# A nanobody interface with the UPF0235 protein E3J82_03340

## The starting interface

The starting design was a nanobody of 115 residues, modelled against the UPF0235 protein E3J82_03340 from a Thorarchaeota archaeon. All structures here were predicted, and every verdict on binding was computed from them rather than measured. Numbering runs sequentially along each chain and follows no antibody scheme.

Target: MCPTYMSKMVVEDTADGVLLRVVVKPKSRTRTFIAEIGVESVNLNLRAPAREGKANAELLKRVAKLLKLSTADVVLVSGSKSRDKTLLIRGVMADRVLGALQAVKNNK

Starting nanobody: EVQLVESGGGLVQAGESLRLSCAASGSTSSFSASGWYRQPPGKQREGVAAIILEDLPTYAESVKGRFAISKANAKNTVYLQMNSLRPEDTAVYYCKVLKQGNSYWGQGTQVTVSS

A model of the two together, with the target as the first chain:
């Protein structure tokens, strides 16, 4: 059984790149970007408010920077008006995404 | 291609322990993630625990402090130690791994916890 929609994992490889599941906290006062790497999603702290796409723009920019990719390679594919979001990260494999997330979290 | 075989499930009383094993046909050191998922009766499959790369494990909130995931690369096996079991832990437990852009699932092992 290949239960893509029934199995929630923090990352999943696809033909077009890596899906990364995130839960965001906008207007966060903490400097820590990655709060937790969970089984099903990564918890991220954003400084921008949850309005006029500001939190979404910050999210895409910071994820791209963390992975040393262009912002164009990080696409918000669901959850534009929700704290539960899914990103598609083009041109990379899950190993690179997981490694980068872990390296940043361990540095804090 | 990776084949995964889970074992160690069974019927136990609340408060008891079980250890699940997931034997892999490939090197577990090559997995980018290894984890356990469970499907309780009538519910969607949910994440229980994972080892991301070779780093510290992560857990669902409902099992923190009771369950421990580990990996023995010498035996190409991923384990889930389940302590202080509760009836709500009753589920089919599945092993899942990620390797080189592919996901692989085991067939599942039933864990039933009676009160």
């Amino acid at each position: 059984m290949c239960p893509t929609y029934m199995s929630k994992m923090v990352v999943e490889d696809t033909a077009d790149g890596v899906l990364l599941r995130v839960v965001v906290k906008p207007k966060s006062r903490t400097r820590t970007f990655i709060a937790e790497i969970g089984v099903e999603s990564v918890n991220l702290n954003l400084r921008a408010p949850a309005r006029e796409g500001k939190a979404n723009a910050e999210l895409l920019k910071r994820v791209a920077k963390l992975l040393k990719l262009s912002t164009a390679d990080v696409v918000l594919v669901s959850g534009s008006k929700s704290r539960d979001k899914t990103l598609l990260i083009r041109g990379v494999m899950a190993d690179r995404v997981l490694g980068a997330l872990q390296a940043v979290k361990n540095n804090k | 291609e990776v084949q995964l075989v889970e074992s160690g499930g069974g019927l136990v009383q609340a408060g008891e322990s079980l250890r699940l094993s997931c034997a892999a046909s490939g090197s577990t050191s090559s997995f980018s993630a290894s984890g356990w998922y469970r499907q309780p009766p009538g519910k969607q499959r949910e994440g229980v625990a994972a080892i991301i790369l070779e780093d510290l494990p992560t857990y669902a909130e409902s099992v923190k402090g009771r369950f421990a995931i580990s990996k023995a690369n010498a035996k190409n096996t991923v384990y889930l130690q389940m302590n202080s079991l509760r009836p709500e832990d009753t589920a089919v437990y599945y092993c899942k791994v990620l390797k080189q852009g592919n996901s692989y699932w085991g067939q599942g092992t039933q864990v039933t916890v009676s009160s």

The nanobody's first two binding loops, CDR1 and CDR2, met a target helix. Binder S32 and D55 formed hydrogen bonds to target D95 and Q102, respectively, while I52 and L53 lay against target L98. Binder I52 also touched I37 on a target strand, whose backbone was hydrogen-bonded to binder T58.

In CDR3, K96 and the binder's own L98 rested on target M9, and K96 made a salt bridge with target E12. The framework contributed too, with Y37 against target M9 and V39, the G47 backbone bonded to target E40, and K64 paired with target E36.

Each trial made one or more replacements in the working design, the best found up to that point, and was compared with it.

## CDR1, CDR2 and the target helix

Trial 1 made the replacement A33I in CDR1, and predicted binding was far stronger. Alanine had only grazed target M9 and L98, whereas isoleucine packed against target L98. The larger hydrocarbon side chain probably filled space between these nonpolar residues. Binder L56 also gained contact with target I37, although K96 lost its salt bridge and S32 its packing against target D95. This variant became the working design.

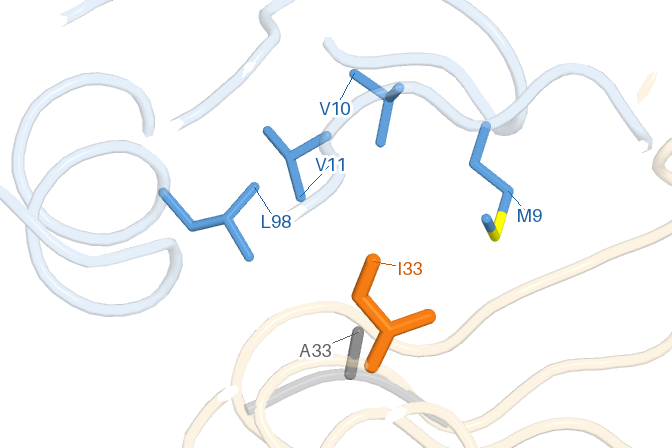
A33I beside target M9, V11 and L98, with the old side chain gray, the new one orange and target residues blue. Here and below, any dashes link polar atoms that lie close in one sampled model; the discussion ignores those that don't recur across predictions.

With L56F in CDR2, trial 2 ranked higher. Leucine had touched target I37 alone, and phenylalanine kept that contact while reaching Q102 on the helix. A broad, flat ring plausibly suits a position between two surfaces. Elsewhere, binder I33 settled against target M9 and binder Y37 against target K8. F56 was carried forward.

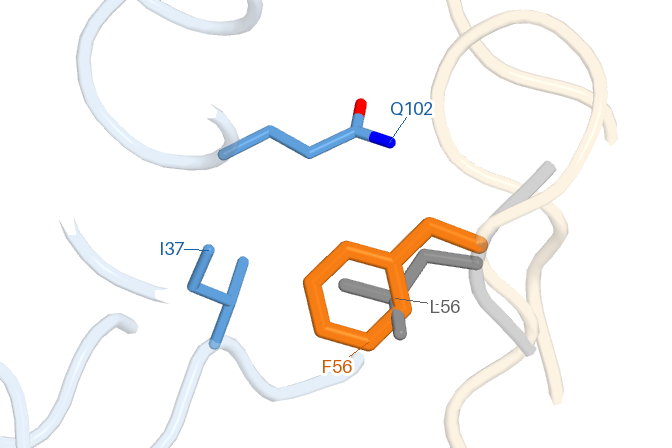
L56F with target I37 and Q102.

Trial 3 introduced L53I, also in CDR2, and was far less likely to bind, by the model. Leucine had rested on target L98, but the variant could not be placed reliably on the target. Isoleucine is the same size and branches nearer the backbone, so shape may have mattered in this setting. Leucine stayed.

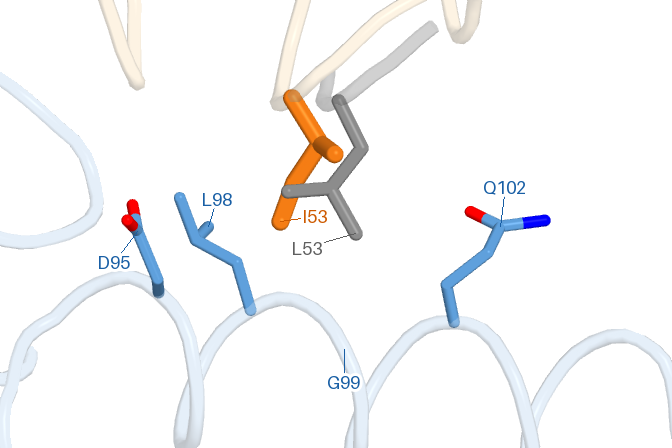
L53I near target D95, L98 and Q102.

## CDR3 and its neighbouring loops

In trial 4, S34A+Q100G+N102S was predicted to stabilize the complex. Binder Q100 had brushed target D13 and M93, the other two old residues had no steady contact, and none of the new ones made any. The backbone of binder G101 even lost a hydrogen bond to target D13. The contacts do not explain the gain, which cannot be assigned to any one replacement. All three entered the working design.

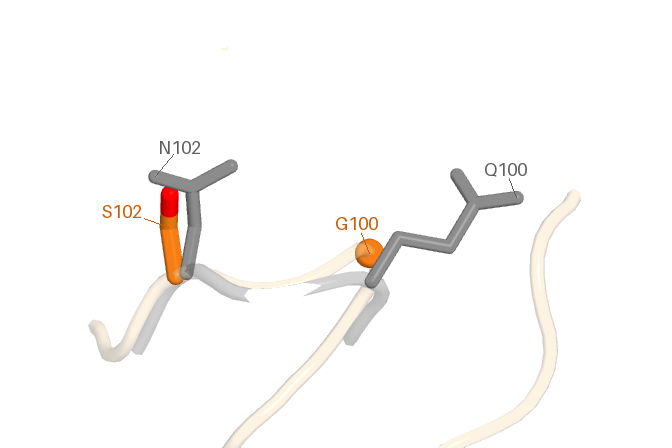
Q100G and N102S, with no target residue near enough to be drawn.

Trial 5 repeated L53I on this new background and ranked far lower. This time there was a pose to inspect. Leucine had lain against target D95 and L98, whereas isoleucine touched target L98 and Q102, a turn further along the helix. Binder A50 also picked up target V39. The shift may have fitted the surrounding CDR2 residues poorly, and the replacement was dropped.

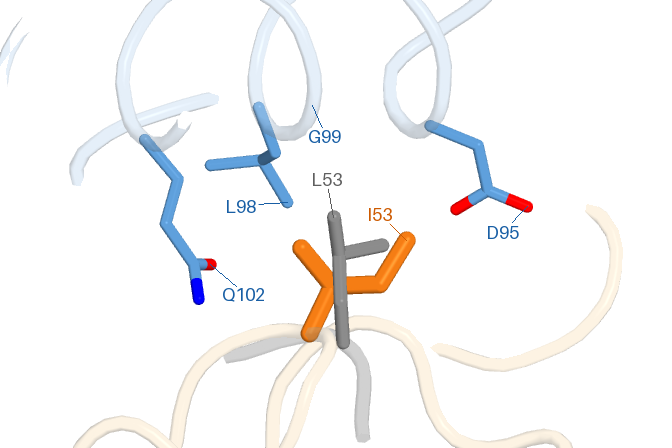
L53I alongside target D95, L98, G99 and Q102.

The trial 6 variant, F56Y+L98F+S103Y, was expected to be a weaker binder. Tyrosine 56 added a hydrogen bond to the backbone of target I37 and still touched I37 and K105, but gave up phenylalanine's contact with target Q102. In CDR3, F98 reached target A94 as well as M9, and Y103 packed on M9, which serine had only skimmed. Meanwhile, binder I52 lost target L98. The added contacts brought no net benefit, and the working design was unchanged.

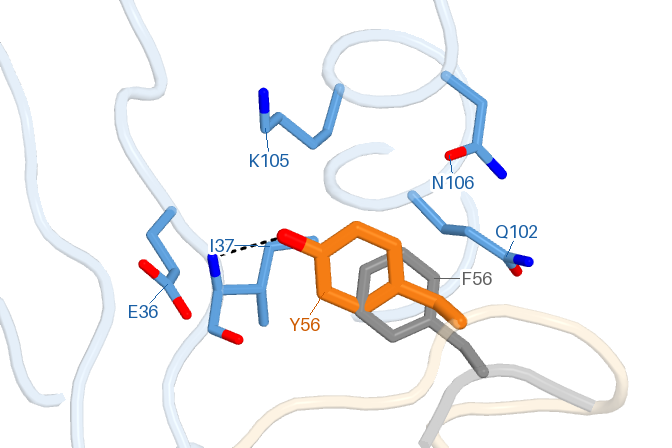
F56Y among target E36, I37, Q102 and K105.

For I33V+K96Y+G101K, in trial 7, predicted binding was about the same. Valine, one carbon shorter than isoleucine, lost target M9 and scarcely reached target L98. Tyrosine 96 lay on M9 as lysine had, and K101 packed against target D13 and M93, which glycine had hardly touched. Binder Y37 gained a hydrogen bond to the backbone of target V39, but S32 lost its bond to target D95 and F56 left target I37. Gains and losses may have cancelled, and the variant was not adopted.

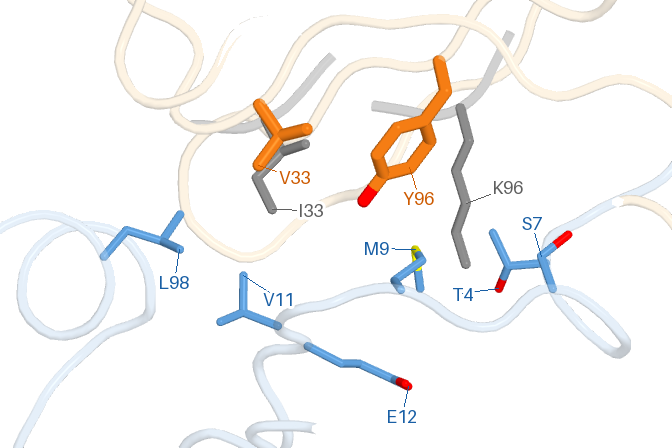
K96Y and I33V with target M9, V11, E12 and L98.

## CDR2 and the target strand around I37

Trial 8, S32Y+T58Y+K96V, was predicted to destabilize the complex severely. No dependable pose emerged. The replacements removed two small hydrogen-bonding residues, S32 at target D95 and T58 at the target I37 backbone, and shortened the side chain that had covered target M9. Tyrosine also has a hydroxyl, but holds it much further out, so it probably could not reproduce those bonds. The individual effects could not be separated, and none of the three was kept.

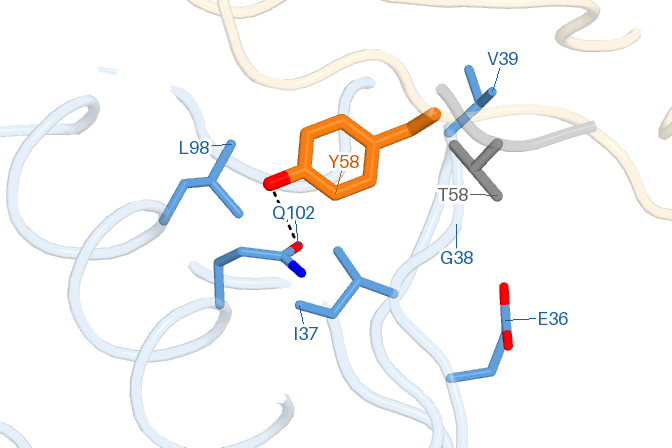
T58Y beside target E36, I37, G38 and V39.

Predicted binding was much weaker in trial 9, which combined I52F+T58A+S102R. Phenylalanine 52 extended isoleucine's contact with target L98 to V10 and I37, but binder L53 lost target L98 and F56 lost target I37, as though the new ring had displaced its neighbours. Alanine 58 touched only target G38, forfeiting both V39 and the backbone hydrogen bond. Binder position 102 remained out of steady contact. The working design stood.

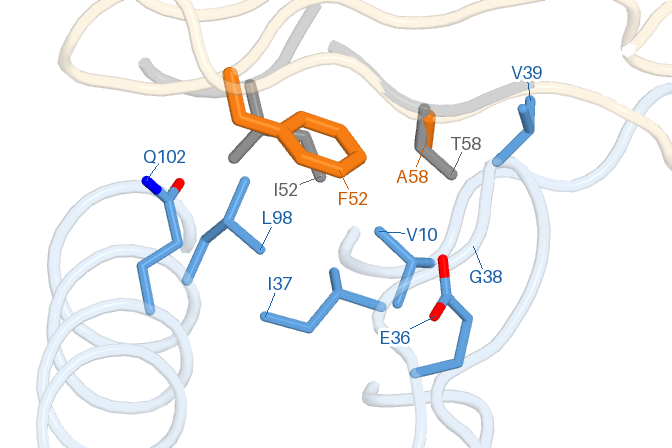
I52F and T58A with target V10, I37, G38, V39 and L98.

Trial 10 brought F56H+Y59F+G101A and also ranked far lower. Histidine formed a hydrogen bond to the target I37 backbone but lost all of phenylalanine's packing against target I37, Q102 and K105. Binder positions 59 and 101 were marginal contacts before and after. The smaller, more polar ring is therefore the likeliest cause, though it was not tested alone. As with tyrosine, a new hydrogen bond at position 56 came without a better result, and the set was discarded.

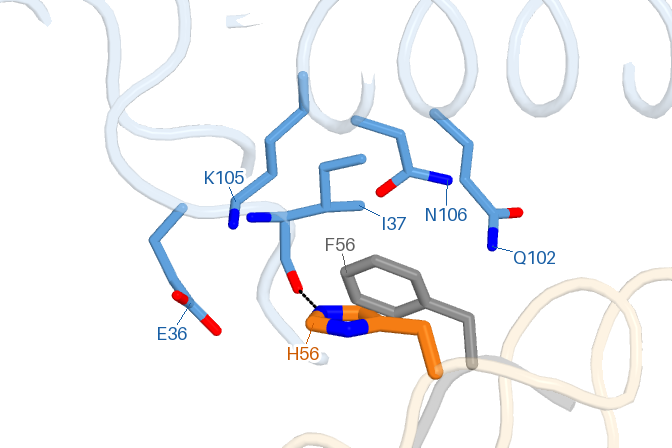
F56H near target E36, I37, Q102 and K105.

T58A by itself, in trial 11, made the nanobody far less likely to bind, by the model. Alanine still lay against target G38 and V39, but had no hydroxyl to bond with the backbone of target I37. That bond was the only contact lost, which suggests that it is an important anchor and that this replacement could account for much of the decline in trial 9. Threonine was retained.

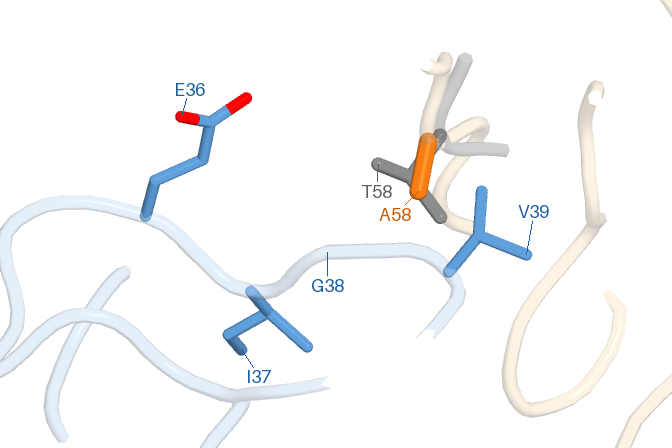
T58A against target I37, G38 and V39.

Trial 12 combined I52M+L53I+K99I and was expected to be a stronger binder. Methionine 52 lay against target I37, whereas the old isoleucine had touched target L98. Isoleucine 53 kept target L98, let go of D95 and gained a backbone hydrogen bond to target Q102. Binder position 99 had no steady contact in either form.

L53I had twice ranked far lower alone, so its effect appeared to depend on its companions. Flexible methionine next door may have accommodated the branched side chain, but a contribution from K99I cannot be excluded. All three were carried forward.

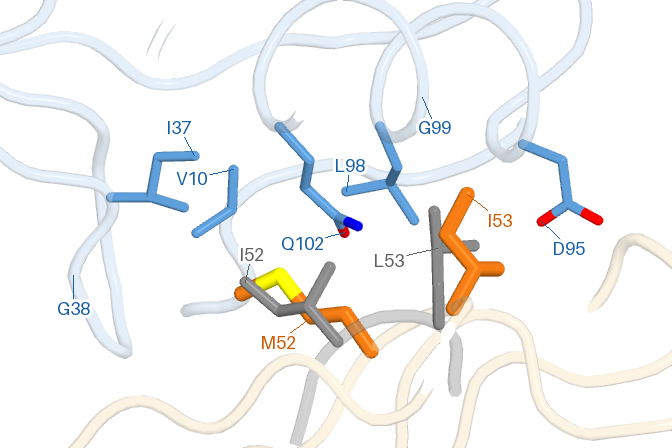
L53I and I52M with target I37, D95, L98 and Q102.

In trial 13, T58R was predicted to destabilize the complex greatly, and the model found no convincing placement. Threonine had bonded to the target I37 backbone while fitting against G38 and V39. Arginine might seem a good partner for nearby target E36, but it is probably too long for such a close approach to the main chain. T58 remained.

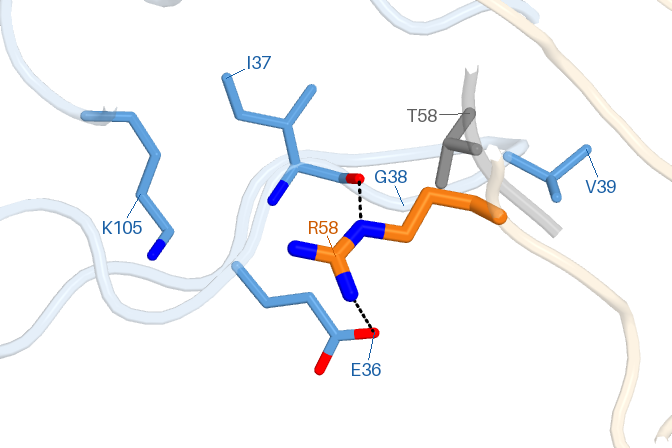
T58R near target E36, I37, G38 and V39.

## Contacts across the three loops

The variant in trial 14, S32A+I53T+S103L, ranked far lower and had no trustworthy pose. Two hydroxyls were removed: binder S32 had bonded to target D95, and S103 by now bonded to target E12. Threonine also put a polar group where I53 had met the nonpolar target L98. Any of these changes could have contributed, and all were set aside.

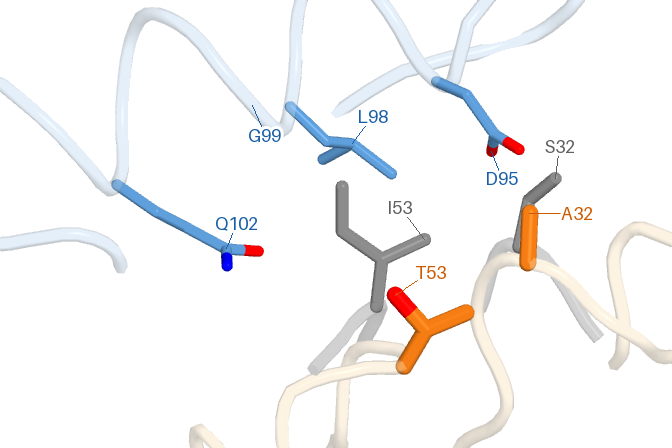
I53T and S32A, laid onto the earlier design's pose, with target D95, L98 and Q102.

With I33N+I53F+Y59L, trial 15 was expected to be a far weaker binder. Its position on the target was again uncertain. Binder I33 had come to touch target M9, V11 and L98, a hydrophobic patch that would offer asparagine's amide little. Phenylalanine may have been too bulky for the place I53 held on the helix, while Y59 had only brushed target E36 and V39. Neither suspicion was tested separately, and the working design was kept.

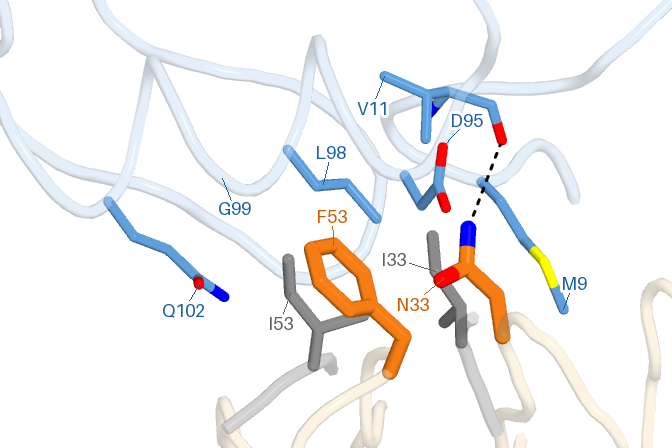
I53F and I33N with target M9, V11, L98 and Q102.

Trial 16 made F56W+L98F+G101N, and predicted binding was far weaker, with no reliable pose. Binder F56 had spanned target I37 and Q102, binder L98 had rested on target M9, and G101 had lain just within reach of target D13 and M93. Each replacement added bulk, so crowding is a possible explanation, but no single position could be blamed. The variant was not taken up.

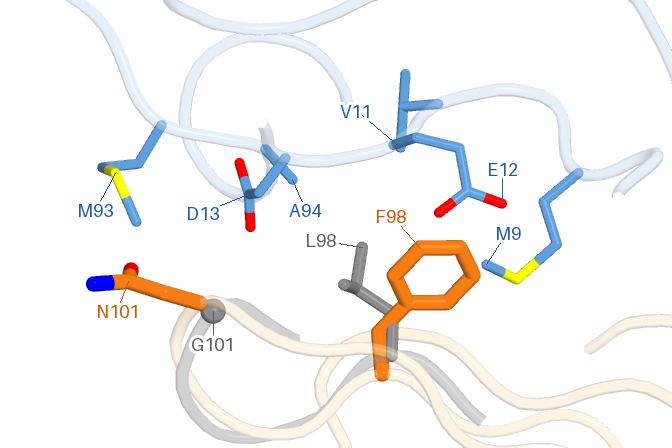
L98F and G101N, laid onto the earlier design's pose, with target M9, E12, D13 and A94.

## The assembled interface

The best design was that of trial 12, carrying A33I+S34A+I52M+L53I+L56F+Q100G+N102S+K99I. It ranked far higher than the starting nanobody, and its interface was predicted with confidence.

Final nanobody: EVQLVESGGGLVQAGESLRLSCAASGSTSSFSIAGWYRQPPGKQREGVAAIMIEDFPTYAESVKGRFAISKANAKNTVYLQMNSLRPEDTAVYYCKVLIGGSSYWGQGTQVTVSS

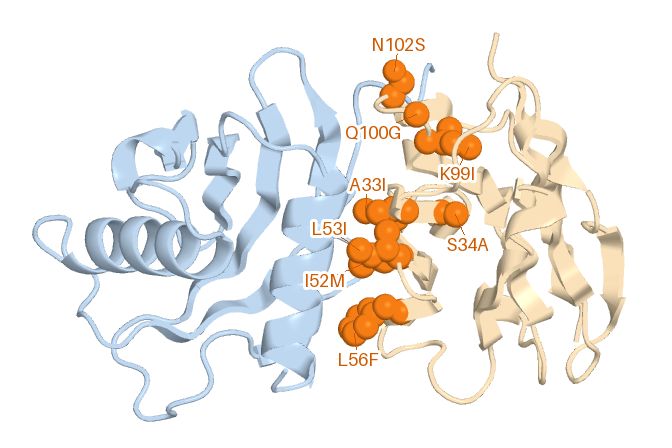
The whole final complex, with the target pale blue, the binder pale orange and side chains that differ from the start as orange spheres.

## What this target wants from a binder

The predictions favor hydrophobic side chains matched to the shape of the site. The clearest cases, each tested alone, were isoleucine at binder position 33, which ended up against target M9, V11 and L98, and phenylalanine at 56, spanning target I37 and Q102. Positions 52 and 53 are best chosen together: aliphatic residues suited target L98, but isoleucine at 53 was favored only alongside M52 and I99.

Among polar contacts, the predictions most clearly favor threonine at 58, short enough to bond to the target I37 backbone while lying on G38 and V39. With less direct evidence, they support keeping S32 for target D95, S103 and K96 for target E12, and K96 and binder L98 over target M9. Framework residues Y37, R45 and G47 completed the interface along the target's loops.

The changes to avoid are removing the hydroxyl at 58 or placing a long side chain there. Variants with polar residues at 33 or 53, phenylalanine at 52, 53 or 98, or a different ring at 56 also ranked lower, although each carried other replacements. Extra contacts alone were a poor guide, particularly when they came at the expense of established ones.